# A nanobody against a HicB-like antitoxin

The target was a HicB-like antitoxin domain-containing protein from Candidatus Curtissbacteria.

Target sequence: MKFVSDQYTFRVIFESDEGGYHAYVPVLVGCHTWGKTLEEVRENIREAIKSHVGSLIKDGQKVPAEIGFEGLEIFSANELQSPRA

Starting nanobody, numbered sequentially along the chain: EVQLVESGGGLVQAGGSLRLSCAASGSISGVFVTGWYRQAPGKQRVVVASIFSTGEADYSNSVKGRFTISRDNAKNTVYLQMNSLKPEDTAVYYCWLEKRSGEKYWGQGTQVTVSS

Predicted structure:
């Protein structure tokens, strides 16, 4: 199986967990890790992604691609007051 | 040193439901994720669903909307409610968990057979 792009992007969710963090990759179900620091978990999830994708390729499976993206929208409390309109 | 015992498998007609249970015992402290994998004949073991210690659940696309993973911390048991079953769901279902240390444990598997 060959890649269909020069780049692949994967969303990673990081959450606090028992004095550290766990991370998982929504489009790569089963791709997850835990780490004591954010730096450690970022390194661990990159390795987990490589391993997961490598297994998909070995098995002749498609590598999932993100179709869209996420953003964060930041509002002040003042902006969330009842607008005149 | 962790033992996982699955139960609830069996034969069911398409469209039916089953509930799998997985009881964990032994040195179970430090678990951050648990879930279910399945292996169909001649295929590799693939993920079905996972649930994290923080409560988030994740599902493969093939089971979203039909399967629900849940857990009962008091009983150290994880469940997989399987609804709207299809012949393609036929497999051995394995309970699995991972500790924050990276240690991974598997159950013995329970057969689920969905007849058309």
């Amino acid at each position: 199986m060959k890649f269909v792009s020069d780049q692949y992007t994967f969303r990673v969710i990081f959450e606090s967990d028992e004095g550290g963090y766990h991370a998982y990759v929504p489009v790569l179900v089963g791709c997850h890790t835990w780490g004591k620091t954010l730096e450690e978990v970022r390194e661990n999830i990159r390795e987990a992604i490589k391993s997961h994708v490598g297994s998909l390729i070995k098995d002749g499976q498609k590598v999932p691609a993100e179709i869209g993206f996420e953003g964060l929208e930041i509002f002040s409390a003042n902006e969330l007051q009842s607008p005149r309109a | 040193e962790v033992q996982l015992v699955e139960s609830g498998g069996g034969l069911v007609q398409a469209g039916g439901s089953l509930r799998l249970s997985c009881a964990a015992s032994g040195s179970i402290s430090g678990v951050f994720v648990t879930g279910w994998y399945r292996q169909a004949p001649g295929k590799q073991r693939v993920v079905v669903a996972s649930i994290f210690s923080t409560g988030e659940a994740d599902y493969s696309n093939s089971v979203k909307g039909r399967f629900t993973i849940s857990r009962d911390n008091a009983k150290n048991t994880v469940y997989l409610q399987m609804n709207s079953l299809k012949p393609e769901d036929t497999a051995v279902y394995y309970c699995w968990l991972e500790k924050r240390s990276g240690e991974k444990y598997w159950g013995q598997g329970t057969q689920v057979t969905v007849s058309s």

All structures here were computed, and every verdict on binding came from those models, with nothing measured.

## The loops around the target's Trp34

The first step swapped the nanobody's Arg100 to Leu. This CDR3 arginine had formed a salt bridge with the target's Asp17 and lain against Glu18 and Trp34. Predicted binding was much weaker than for the starting design, which remained the current lead. The variant had no reliable docked position, but a purely hydrophobic side chain was probably a poor partner for that acidic loop.

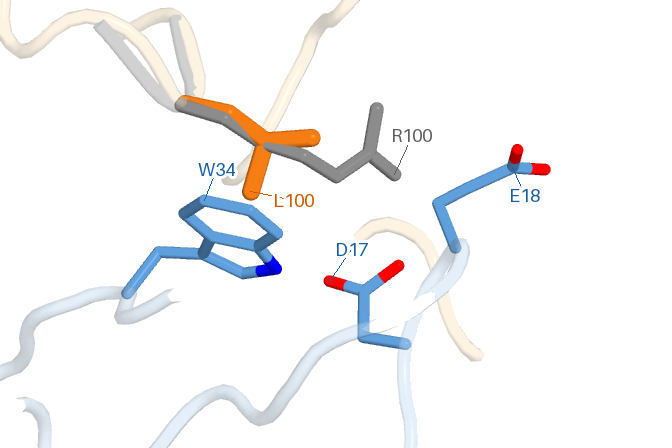
Arg100 to Leu, overlaid on the earlier pose near Asp17, Glu18 and Trp34, with the old side chain gray, the new one orange and target residues blue. Each close-up shows one of several predicted models, with close polar atoms joined by dashes; the text goes by what most predictions agree on, which may be fewer bonds.

Next came Phe32 to Tyr in CDR1, together with Glu56 to Arg in CDR2. The phenylalanine had rested on the target's His22, His32, Thr33 and Trp34, while the glutamate had sat against a like charge, the target's Glu15. The pair gave a gain in computed affinity and became the current lead. Tyr32 kept much of the packing and added hydrogen bonds to the target's His32 and the backbone of Thr33, although the nanobody's Glu98 lost its own bond to that histidine. Arg56 packed against the target's Tyr24 and hydrogen-bonded to it. The new hydroxyl, the relief of charge repulsion, or both could have been responsible.

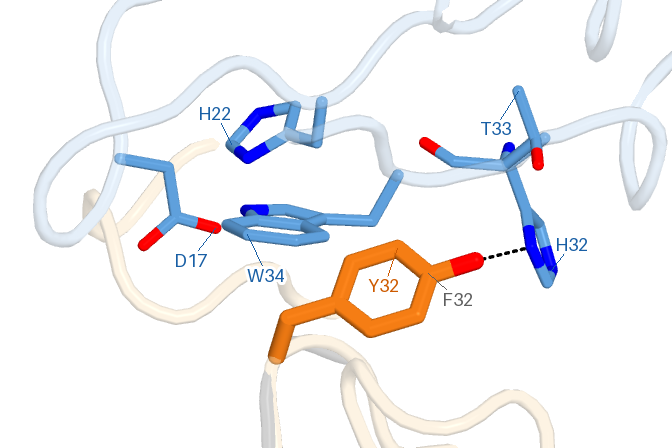
Phe32 to Tyr, shown with the target's Asp17, His22, His32, Thr33 and Trp34.

The nanobody's Tyr32, now engaged with the target's His22 and its strand from His32 to Trp34, was then changed to Asn. Predicted affinity decreased sharply, and no convincing complex emerged. Asparagine can form hydrogen bonds, but it presumably lacked the reach and flat surface to cover this patch.

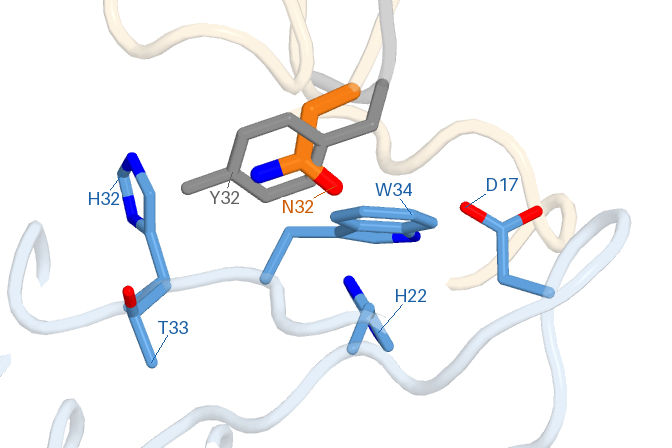
Tyr32 to Asn beside the target's Asp17, His22, His32, Thr33 and Trp34.

The following step took Tyr32 to Arg, again replacing the ring that lay across the target's His22, His32, Thr33 and Trp34. Modelled affinity fell far below that of the current lead, and the docking was again uncertain. Arginine has ample length, so the site seemed to need something more, probably a rigid, uncharged aromatic face.

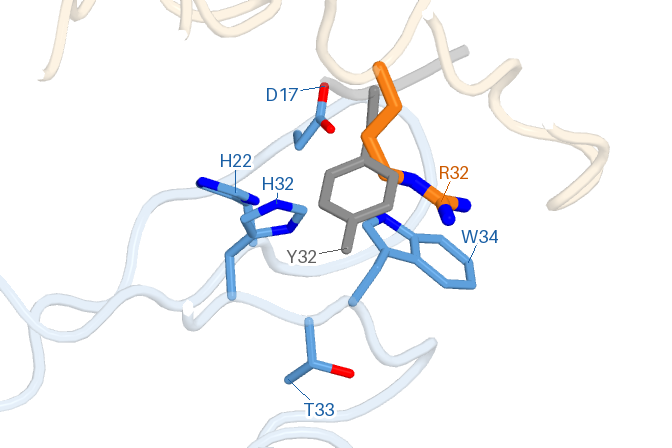
Tyr32 to Arg among the target's Asp17, His22, His32, Thr33 and Trp34.

Back in CDR3, Arg100 to His replaced the side chain that paired with the target's Asp17 and touched Glu18 and Trp34. This variant was expected to bind about as well as the current lead, which stayed in place. His100 retained only the packing on Trp34, while the nanobody's Thr54 settled against Asp17. The salt bridge therefore looked dispensable. Given the leucine result, a polar side chain able to lie on the tryptophan may have been enough.

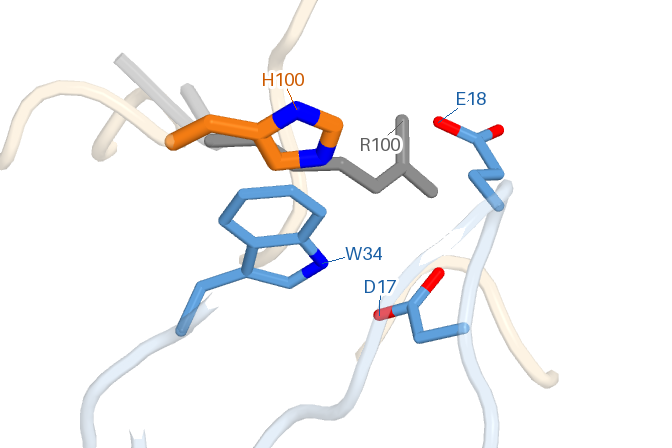
Arg100 to His near the target's Asp17, Glu18 and Trp34.

## CDR1, its neighbours and the target's histidines

Tyr32 to His was then combined with Val33 to Gly. The tyrosine had spanned the target's His22 and its His32 to Trp34 strand, and the valine had leaned on the target's His32. Binding was predicted to be greatly weakened. The new histidine hydrogen-bonded to the target's His22 and still touched Trp34, but neither new residue held on to the target's His32 or Thr33. The nanobody's Phe52 also came away from the target's Tyr24, and regaining the Glu98 hydrogen bond did not compensate. Shrinking both side chains probably left the strand poorly covered, and glycine may have loosened the loop.

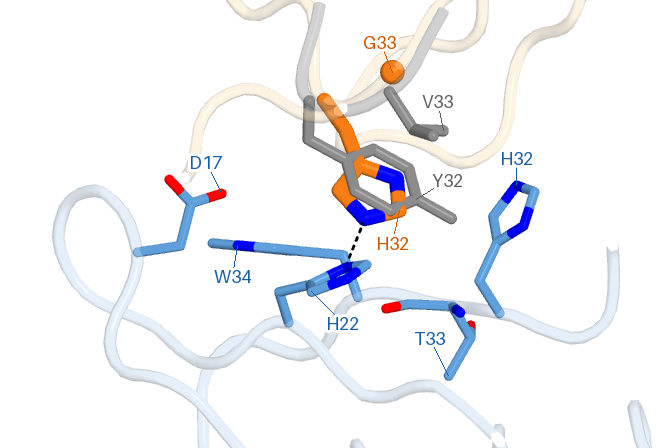
Tyr32 to His and Val33 to Gly, with the target's Asp17, His22, His32, Thr33 and Trp34.

The next step paired Val33 to Ile with Ser53 to Ala. The valine had contacted the target's His32, and the CDR2 serine had hydrogen-bonded to Asp17. The models showed a gain in affinity, and both swaps entered the current lead. Ile33 stayed on the histidine, Ala53 made no lasting contact, and the nanobody's Thr54 packed against Asp17 while losing a hydrogen bond to Glu15. Tyr32 also lost its hydrogen bonds to the target's His32 and Thr33, so these were apparently not essential. Isoleucine's extra carbon may have improved the fit, but the two swaps could not be separated.

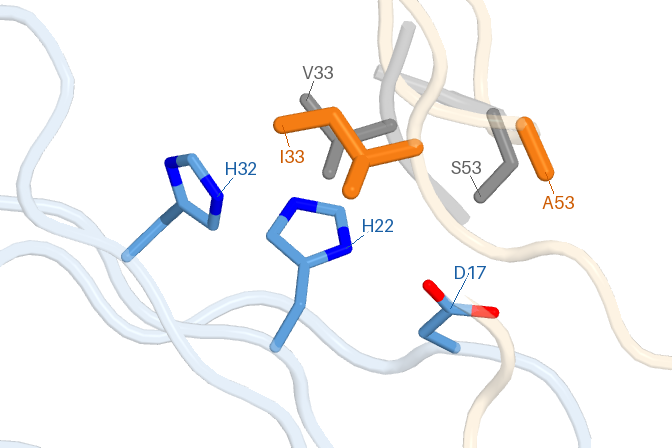
Val33 to Ile and Ser53 to Ala near the target's Asp17, His22 and His32.

On this background, Arg100 to Lys altered the residue that still bridged to the target's Asp17 and lay on Glu18 and Trp34. Predicted affinity was essentially maintained, and the current lead kept its arginine. Lys100 packed on Trp34 and hydrogen-bonded to the backbone of Glu18 with no salt bridge, which fitted the idea that several polar side chains could serve here.

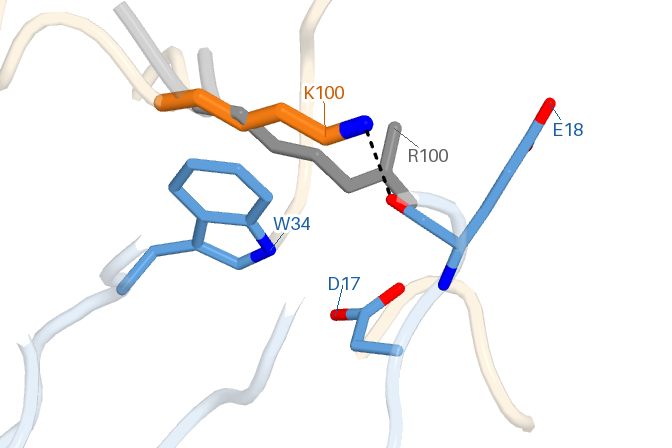
Arg100 to Lys beside the target's Asp17, Glu18 and Trp34.

Tyr32 to Gln and Arg100 to Val then changed both residues that touched the target's Trp34. The tyrosine had also covered the target's His22, His32 and Thr33, and the arginine had met Asp17 and Glu18. Computed affinity fell steeply, and the nanobody could not be placed with confidence. Either swap might have sufficed, since each resembled an earlier costly one: an amide at position 32 and an aliphatic group at position 100.

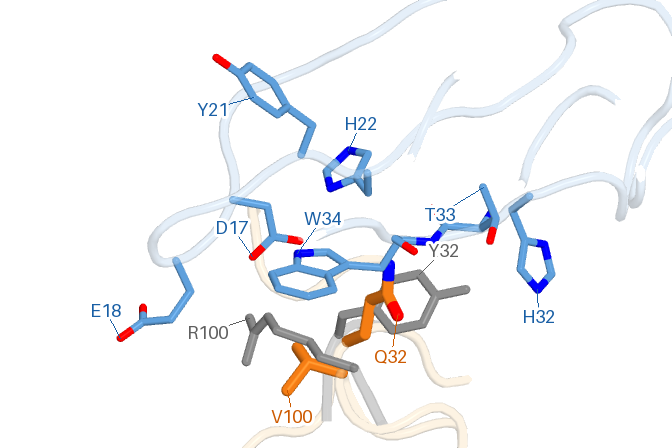
Tyr32 to Gln and Arg100 to Val, overlaid on the earlier pose with the target's Asp17, Glu18, Tyr21, His22, His32, Thr33 and Trp34.

Tyr32 to Phe and Ile33 to Val restored the original CDR1. Both outgoing residues had touched the target's His32, with the tyrosine extending over His22, Thr33 and Trp34. The variant was expected to fall far short of the current lead. Yet Phe32 and Val33 met the same target residues, and the only contact lost was between the nanobody's Thr54 and the target's Asp17. The contacts did not explain so large a drop.

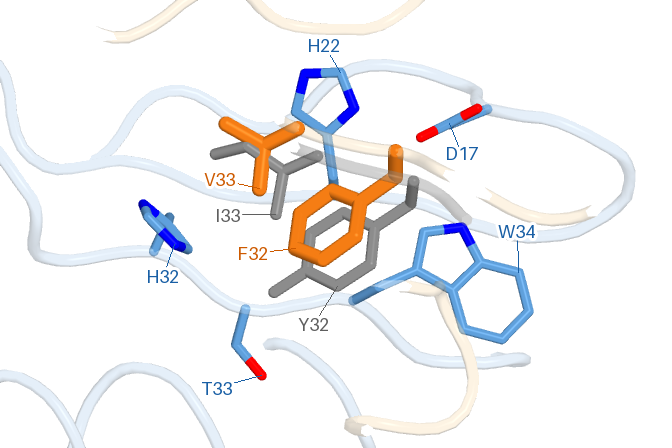
Tyr32 to Phe and Ile33 to Val against the target's Asp17, His22, His32, Thr33 and Trp34.

## CDR2 and the adjoining loops

Asp58 to Leu changed a CDR2 residue that had only grazed the target's Tyr24. Predicted binding improved, and this variant became the current lead. Leu58 packed against the tyrosine, and the nanobody's Arg100 moved its salt bridge from the target's Asp17 to Glu18. As a lone swap, it could take the credit. A hydrophobic side chain probably suited the aromatic ring better than a carboxylate, which is costly to strip of water.

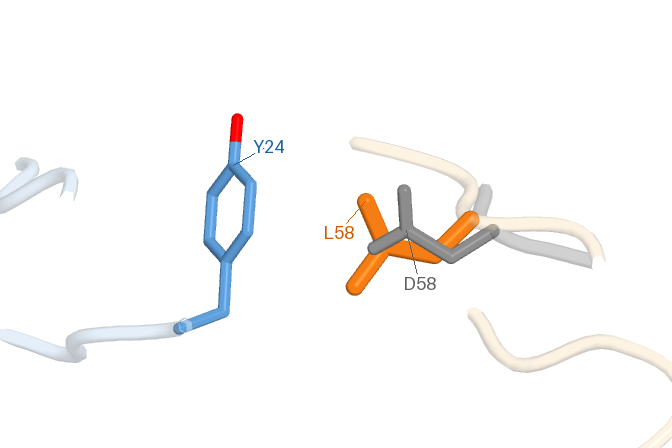
Asp58 to Leu next to the target's Tyr24.

Ala53 to Tyr was tried with Arg100 to Phe. The alanine had scarcely reached the target's Asp17, whereas the arginine had paired with Glu18 and rested on Trp34. The result was a large loss in computed affinity, with no dependable binding mode. Tyrosine may have crowded the Asp17 loop, or phenylalanine may have lacked the polarity that position 100 seemed to need.

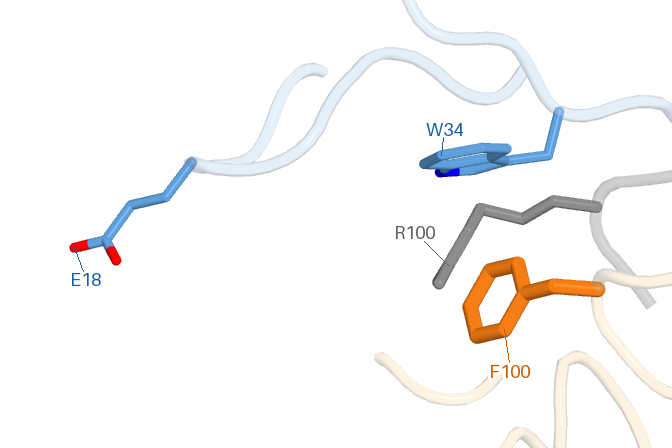
Arg100 to Phe near the target's Glu18 and Trp34.

In CDR1, Tyr32 to Val and Ile33 to Gln replaced the ring spanning the target's His22, His32, Thr33 and Trp34 and the aliphatic group beside the target's His32. Predicted affinity decreased greatly, and the models gave no trustworthy arrangement. Losing the ring was a plausible cause, though the polar glutamine could also have contributed.

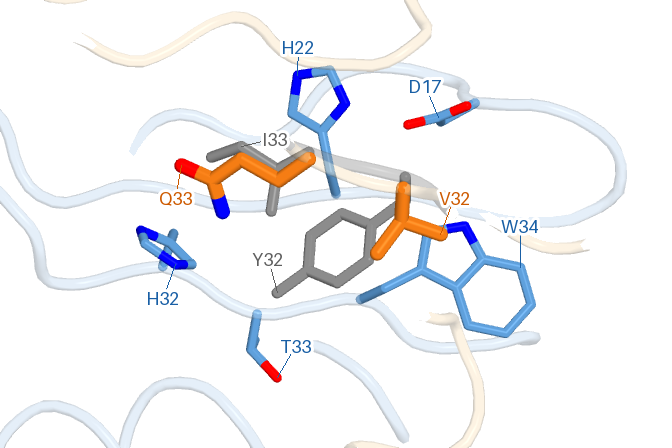
Tyr32 to Val and Ile33 to Gln, overlaid on the earlier pose with the target's Asp17, His22, His32, Thr33 and Trp34.

Phe52 to Leu and Thr54 to Val came next, both in CDR2. The phenylalanine had lain across the target's His22, Tyr24 and His32, and the threonine against Asp17 and His22. Modelled affinity fell a long way. Leu52 no longer reached the target's His32, Val54 kept only His22, and the nanobody's Glu98 lost its hydrogen bond to the target's His32. Tyr32 regained its hydrogen bonds and Arg100 switched back to Asp17, without rescuing the design. The smaller side chain at 52 or the missing hydroxyl beside the aspartate may have been to blame.

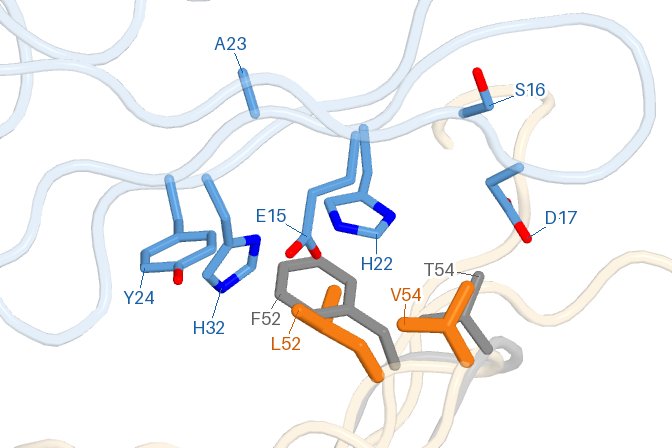
Phe52 to Leu and Thr54 to Val, with the target's Glu15, Ser16, Asp17, His22, Ala23, Tyr24 and His32.

## The central strand and the acidic loop

Tyr32 to Phe and Ile33 to Val were repeated, now with Leu58 present. As before, the outgoing pair had covered the target's His22 and its His32 to Trp34 strand. The variant was expected to fall short of the current lead, clearly but less severely than last time. The new residues preserved those contacts, while the framework's Val47 slipped off the target's Gly30 and Arg100 traded Glu18 for Asp17. Tyrosine with isoleucine was thus favored on both backgrounds, perhaps through small differences in how the nanobody was seated.

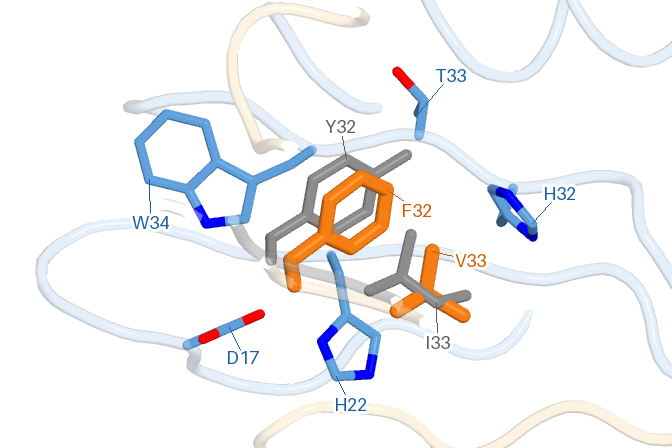
Tyr32 to Phe and Ile33 to Val beside the target's Asp17, His22, His32, Thr33 and Trp34.

Tyr32 to Ala was then combined with Thr54 to Ser. The tyrosine had contacted the target's His22, His32, Thr33 and Trp34, and the threonine Asp17 and His22. Predicted binding was much weakened. Ala32 touched only Trp34, and Ser54 stayed on Asp17 with a backbone hydrogen bond but left His22. The nanobody's Ser50 replaced Glu98 as a hydrogen-bond partner of the target's His32, and Ala53 met Glu18. These scattered gains probably could not make up for the lost packing.

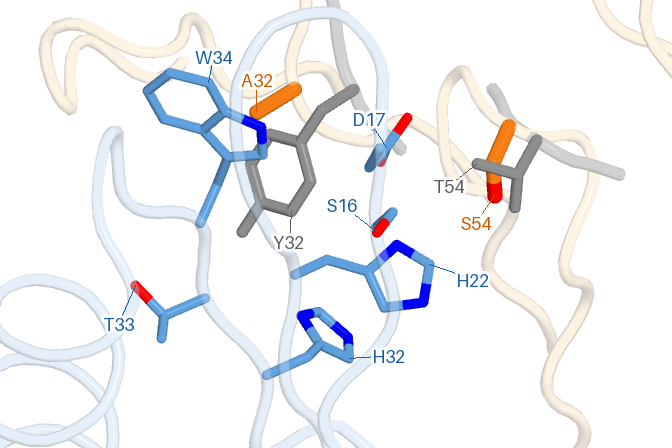
Tyr32 to Ala and Thr54 to Ser, with the target's Ser16, Asp17, His22, His32, Thr33 and Trp34.

Arg100 to Lys was also revisited, with the arginine now bridging to the target's Glu18 and lying on Trp34. Computed affinity showed no real change, so the current lead stood. Lysine again packed on Trp34 and hydrogen-bonded to the Glu18 backbone, apparently a fair exchange for the salt bridge.

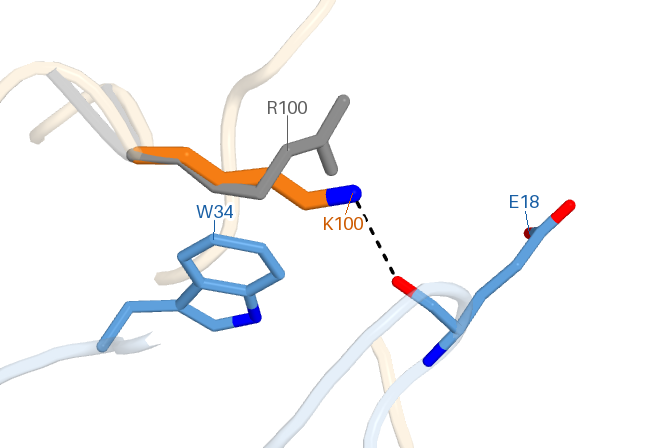
Arg100 to Lys near the target's Glu18 and Trp34.

## The whole interface

The best design carried Phe32 to Tyr, Val33 to Ile, Ser53 to Ala, Glu56 to Arg and Asp58 to Leu. It was predicted to bind far better than the starting nanobody, although its modelled interface was only moderately certain.

Final sequence: EVQLVESGGGLVQAGGSLRLSCAASGSISGVYITGWYRQAPGKQRVVVASIFATGRALYSNSVKGRFTISRDNAKNTVYLQMNSLKPEDTAVYYCWLEKRSGEKYWGQGTQVTVSS

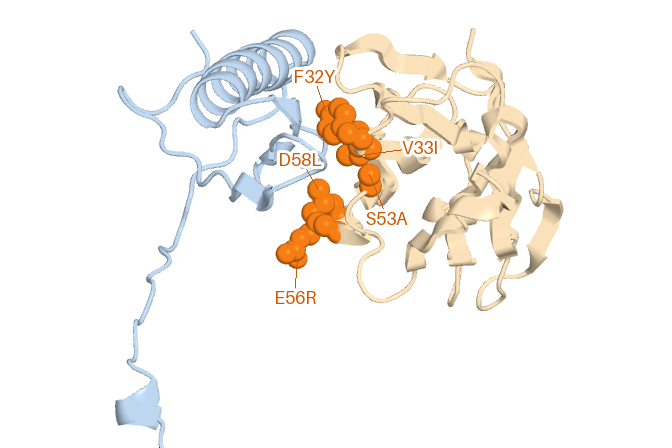
The final complex, with the target pale blue, the nanobody pale orange and side chains that differ from the start as orange spheres.

The predictions favored broad aromatic cover of the target's His22, Tyr24, His32, Thr33 and Trp34. On the nanobody, that meant a large ring at position 32, best as tyrosine paired with Ile33, and keeping Phe52 with Thr54. Asparagine and arginine at 32 were each very costly alone, and every pair of swaps that shrank or removed that ring also fared badly.

Around this core, the models favored leucine over aspartate at 58, against the target's Tyr24. Arg56, which arrived together with Tyr32, packed on the same target ring and ended in a salt bridge with Glu15. Position 53 did well with a small residue. Position 100 accepted arginine, lysine or histidine, all polar and all able to lie on the target's Trp34.

The nanobody's Trp96 and Glu98 met the target's His32, while the framework's Val47 rested on Val29 and Gly30 and its Gln44 hydrogen-bonded to Asp59. None of these was varied, so their importance remained untested. Overall, the predictions argued against thinning the central packing, placing a purely hydrophobic residue at 100, or keeping acidic side chains beside the target's Tyr24 and Glu15.